The nanobody covered a surface of the target, a DUF1871 domain-containing protein, formed by two loops and the adjoining helices. Nonpolar side chains and glycines made up much of it, with acidic residues to one side.

Target sequence: MKTEEILTRIINAWDPLALLAGGAPSNEYDIEIKVICKQVNAATNETQIAQIIYTTFREKTGIELNLLSCLKCAFIVVQEIKGNQQ

Starting nanobody: EVQLVESGGGLVQPGGSLRLSCAASDYISNIYWMGWYRQAPGKGREFVAAILVIGRTIYADSVKGRFTISRDNSKNTVYLQMNSLRAEDTAVYYCAALVSRDGIKLYWGQGTQVTVSS

Every structure and binding effect described here was predicted by computer, not measured. Numbering is sequential along each chain, not an antibody scheme. Each mutant was built on and compared with the baseline, the best design up to that point.

## Mutant 1: Y32L, R56Y

Binder Y32 (CDR1) rested against target L17 and I63. Binder R56 (CDR2) formed salt bridges with target E28 and E32 and hydrogen bonds to the E28 and K60 backbones. With both swaps introduced, predicted affinity fell sharply, and the binder could not be placed reliably. Tyrosine cannot form those salt bridges, although either swap could have been responsible.

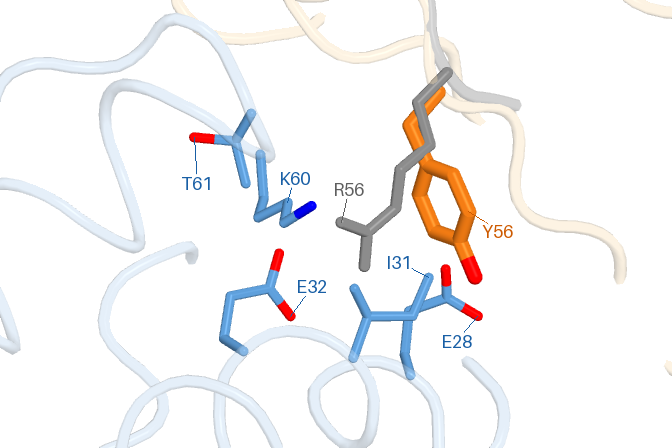
R56Y overlaid on the earlier pose near target E28, E32 and K60, with the old side chain gray, the new one orange and target residues blue. Throughout, dashed lines are the polar contacts of just the one model drawn; the text counts only contacts that most of the models share.

## Mutant 2: R101L

Binder R101 (CDR3) had no lasting contact with the target. For R101L, modelled binding held about level. Leucine made no steady contact either, which probably explains why removing the charge mattered little. The swap was not kept.

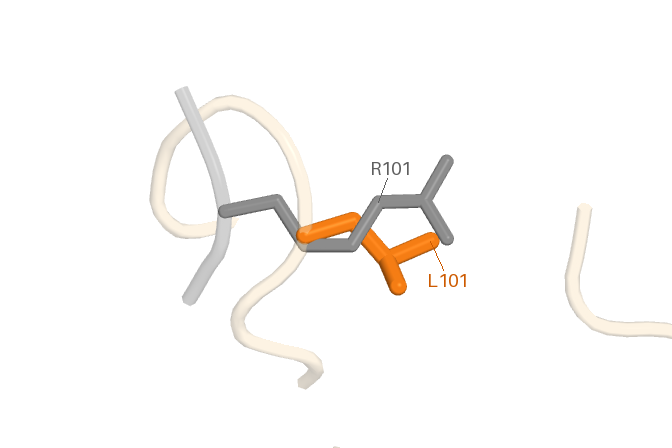
R101L, with no target residue near enough to show.

## Mutant 3: I54T

Binder I54 (CDR2) lay against target T61 and G62. I54T likely made a looser binder than the baseline, by the prediction. No dependable pose emerged. Threonine is smaller and more polar, so the loss suggested that this spot favors nonpolar bulk.

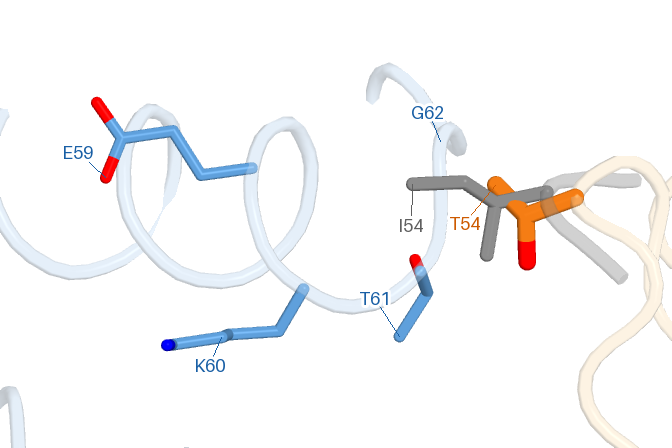
I54T beside target T61 and G62.

## Mutant 4: L52I

Binder L52 (CDR2) contacted target T61. With L52I introduced, computed affinity held steady. Isoleucine preserved the contact, and binder V53 additionally reached target I63. The site apparently accepted either isomer, and the baseline stood.

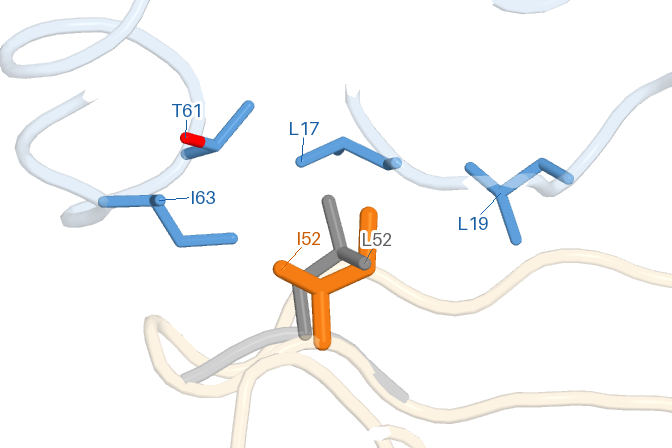
L52I near target L19, T61 and I63.

## Mutant 5: Y32V, I58L, Y59F

Binder Y32 covered target L17 and I63, while in CDR2, I58 met target L19 and E28 and Y59 grazed P25. Predicted binding worsened greatly for this combination, and its pose was uncertain. Valine may have been too short to replace the ring, but the three effects could not be separated.

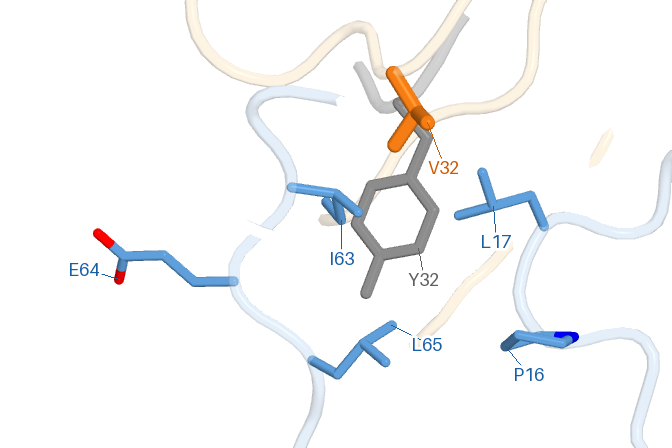
Y32V near target L17 and I63.

## Mutant 6: L98I

Binder L98 (CDR3) sat against target L17 and A18. L98I was predicted to make a tighter binder, and this mutant became the baseline. Isoleucine only brushed L17, so the contacts did not explain the gain. Its branching near the backbone may have suited the base of CDR3.

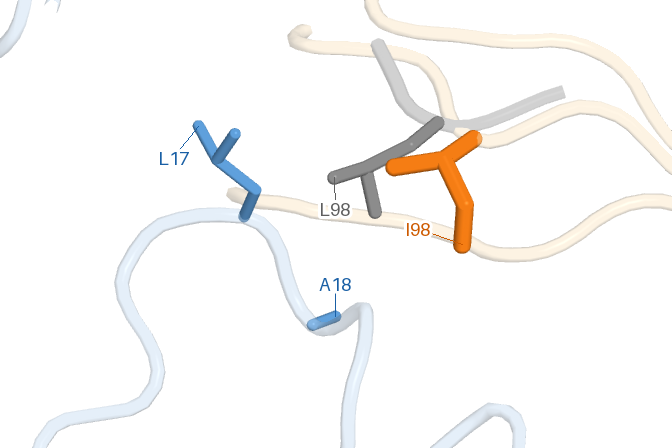
L98I beside target L17 and A18.

## Mutant 7: L52V, Y59T

Binder L52 leaned on target T61, and Y59 lay just within reach of P25. With both side chains shortened, modelled affinity dropped steeply, and no trustworthy placement was found. Valine may have left a gap at T61, or the lost ring may have supported CDR2.

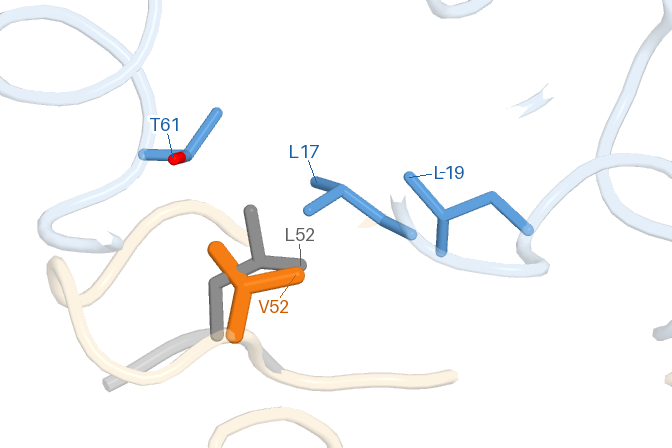
L52V overlaid on the earlier pose near target L17, L19 and T61.

## Mutant 8: Y32F

This swap removed the hydroxyl from binder Y32, whose side chain met target L17 and I63. Computed binding was essentially unchanged. Phenylalanine kept both contacts, and binder W33 gained one with target G22. The hydroxyl thus seemed dispensable, but the swap was not adopted here.

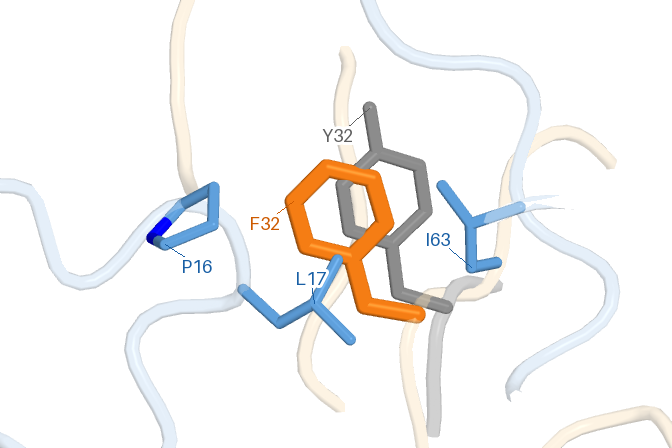
Y32F beside target P16, L17 and I63.

## Mutant 9: R56Y

Binder R56, partner of target E28, E32 and the K60 backbone, was now replaced alone. R56Y likely made a far looser binder, and the predicted complex became unreliable. This swap could therefore have accounted for mutant 1 by itself. Arginine offers positive charge and several hydrogen-bond donors on a long arm, which a neutral ring presumably could not match beside two glutamates.

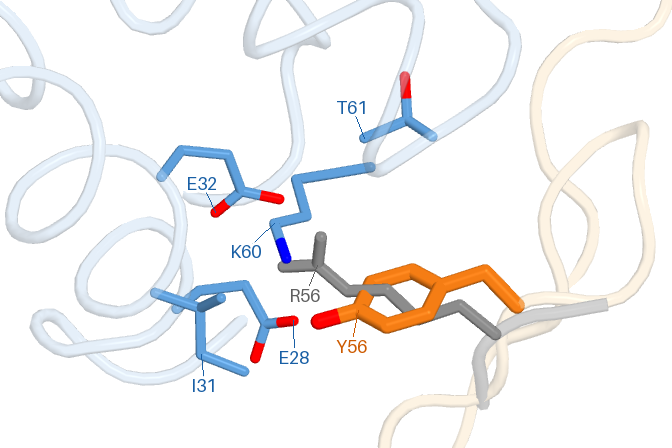
R56Y near target E28, E32 and K60.

## Mutant 10: I31L, Y32F, S100N

Binder I31 (CDR1) and S100 (CDR3) made no steady target contact, whereas Y32 touched L17 and I63. With these swaps introduced, predicted affinity rose, and all three entered the baseline. F32 retained its partners, L31 skimmed target I63, binder V53 also reached I63, and N100 stayed clear. Fuller burial of I63 may have helped. Y32F alone had been neutral, suggesting a role for the other swaps or the combination.

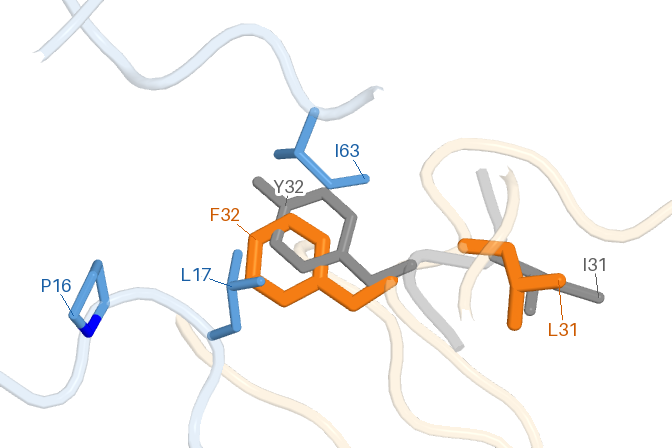
I31L and Y32F near target L17 and I63.

## Mutant 11: L31Y, F32P, V53D

Binder L31 grazed target I63, F32 covered L17 and I63, and V53 (CDR2) met G62 and I63. Modelled binding worsened severely for this set, leaving no credible pose. Proline could have distorted CDR1, and aspartate would have put charge against a nonpolar patch, but no swap was isolated.

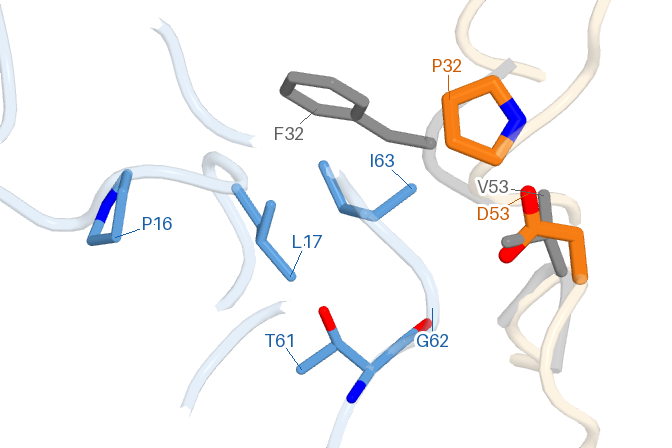
F32P and V53D overlaid on the earlier pose near target L17, G62 and I63.

## Mutant 12: I104L

Binder I104 (CDR3) rested on target A18. I104L was computed to make a looser binder than the baseline. Leucine still touched A18, but binder V53 lost its contact with target I63. The altered branching may have shifted how the binder sat.

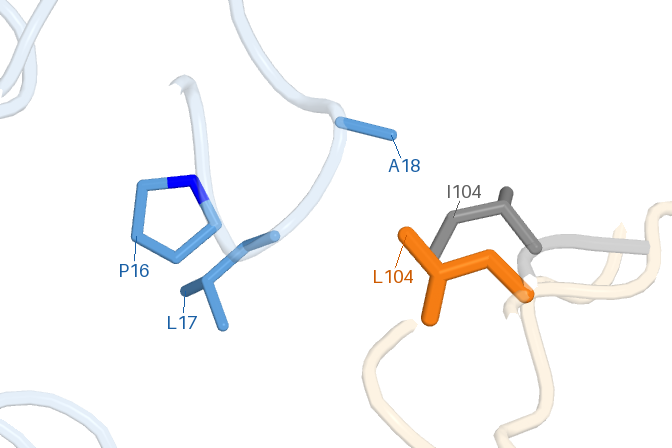
I104L beside target P16, L17 and A18.

## Mutant 13: M34R, R101L

Neither binder M34 (CDR1) nor R101 engaged the target consistently. With both swaps introduced, predicted affinity rose, and the pair was carried forward. The new residues also lacked steady target contacts, leaving the gain unexplained. R101L had been neutral on an earlier baseline, which hinted at an indirect effect of M34R or of the pairing.

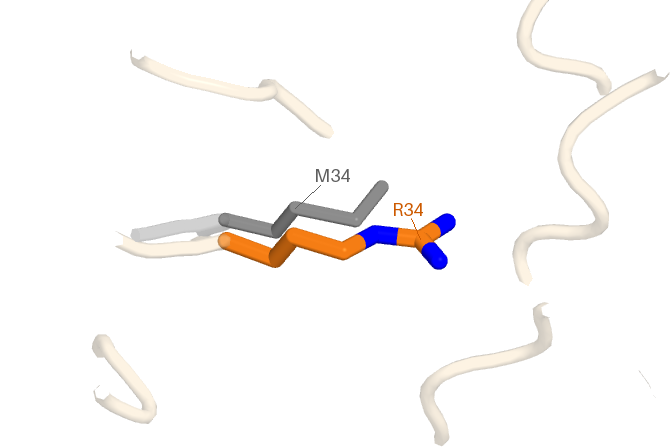
M34R, with no target residue close enough to draw.

## Mutant 14: L52I, V53K, Y59W

Binder L52 met target T61, V53 met G62 and I63, and Y59 brushed P25. Computed binding worsened with these CDR2 swaps. I52 and W59 kept their predecessors' contacts, and binder I54 gained a backbone-to-backbone hydrogen bond with target T61, but K53 retained only I63. Since L52I had been tolerated, the lysine or tryptophan seemed the likelier cause.

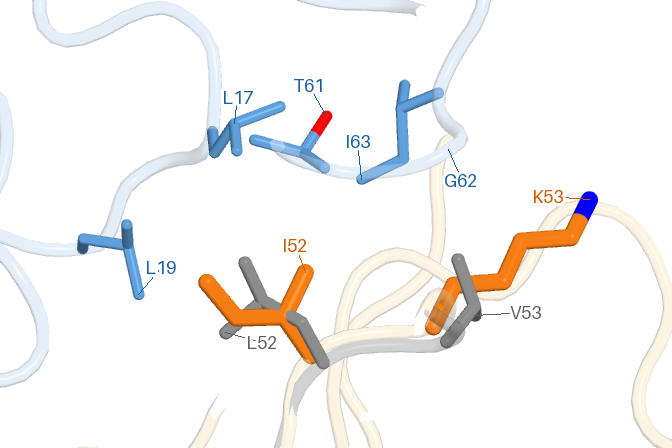
L52I and V53K near target T61, G62 and I63.

## Mutant 15: F32L, I54T, I104R

Binder F32 contacted target L17 and I63, I54 contacted T61 and G62, and I104 contacted A18. Together the swaps likely made a much looser binder, according to the prediction. L32 kept both partners, while R104 lay against target P16 and A18 and hydrogen-bonded to the D15 and P16 backbones. However, T54 lost G62, and binder R56 lost its bond to target K60. I54T, already unfavorable alone, probably contributed, and the new hydrogen bonds evidently did not compensate.

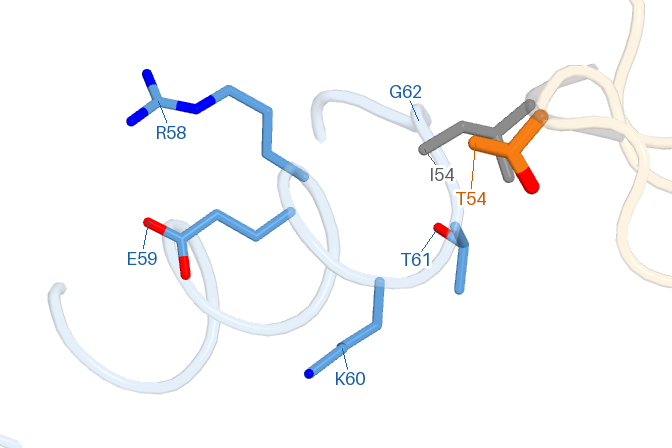
I54T near target K60, T61 and G62.

## Mutant 16: I104L

The swap at binder I104, still against target A18, was repeated on the current baseline. With I104L introduced, modelled affinity fell again. Leucine maintained the A18 contact, and no change in contacts explained the loss. Both tests suggested a preference for the shape of isoleucine.

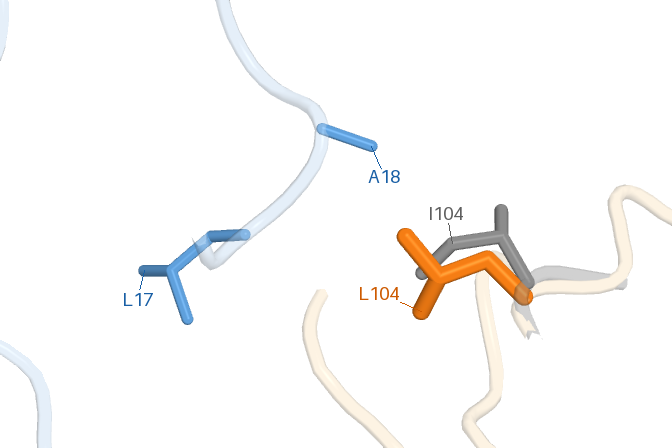
I104L beside target L17 and A18.

## The final design and the target's preferences

Mutant 13 was the best design overall, carrying I31L, Y32F, M34R, L98I, S100N and R101L. It was predicted to bind far better than the starting nanobody, with a confidently modelled interface.

Final nanobody: EVQLVESGGGLVQPGGSLRLSCAASDYISNLFWRGWYRQAPGKGREFVAAILVIGRTIYADSVKGRFTISRDNSKNTVYLQMNSLRAEDTAVYYCAAIVNLDGIKLYWGQGTQVTVSS

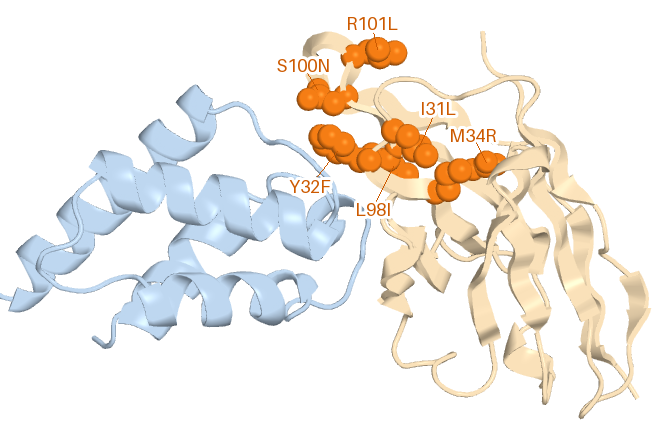
The final complex, with the target pale blue, the binder pale orange and side chains differing from the start as orange spheres.

The predictions favored a mostly nonpolar binding face with one charged anchor, binder R56, reaching target E28, E32 and the K60 backbone. Binder position 32 suited an aromatic ring over target L17 and I63. Across target T61 to I63, the preferred binder residues were leucine or isoleucine at 52, valine at 53 and isoleucine at 54. Isoleucine also outperformed leucine at binder 98 and 104, near target L17 and A18.

Binder W33 and the framework residues Y37 and F47 covered parts of the target stretch from L17 to A24, with W33 and Y37 hydrogen-bonding to the L17 and G22 backbones, respectively. These three were never varied, and binder I58, against target L19 and E28, was never varied alone.

The predictions argued against trading R56 for a neutral ring or making position 54 smaller and polar. Charge at 53, non-aromatic residues at 32 and swaps at 59 also fared poorly, though only in combinations. The predicted gains came from conservative swaps and positions with little target contact, while the central contacts stayed intact.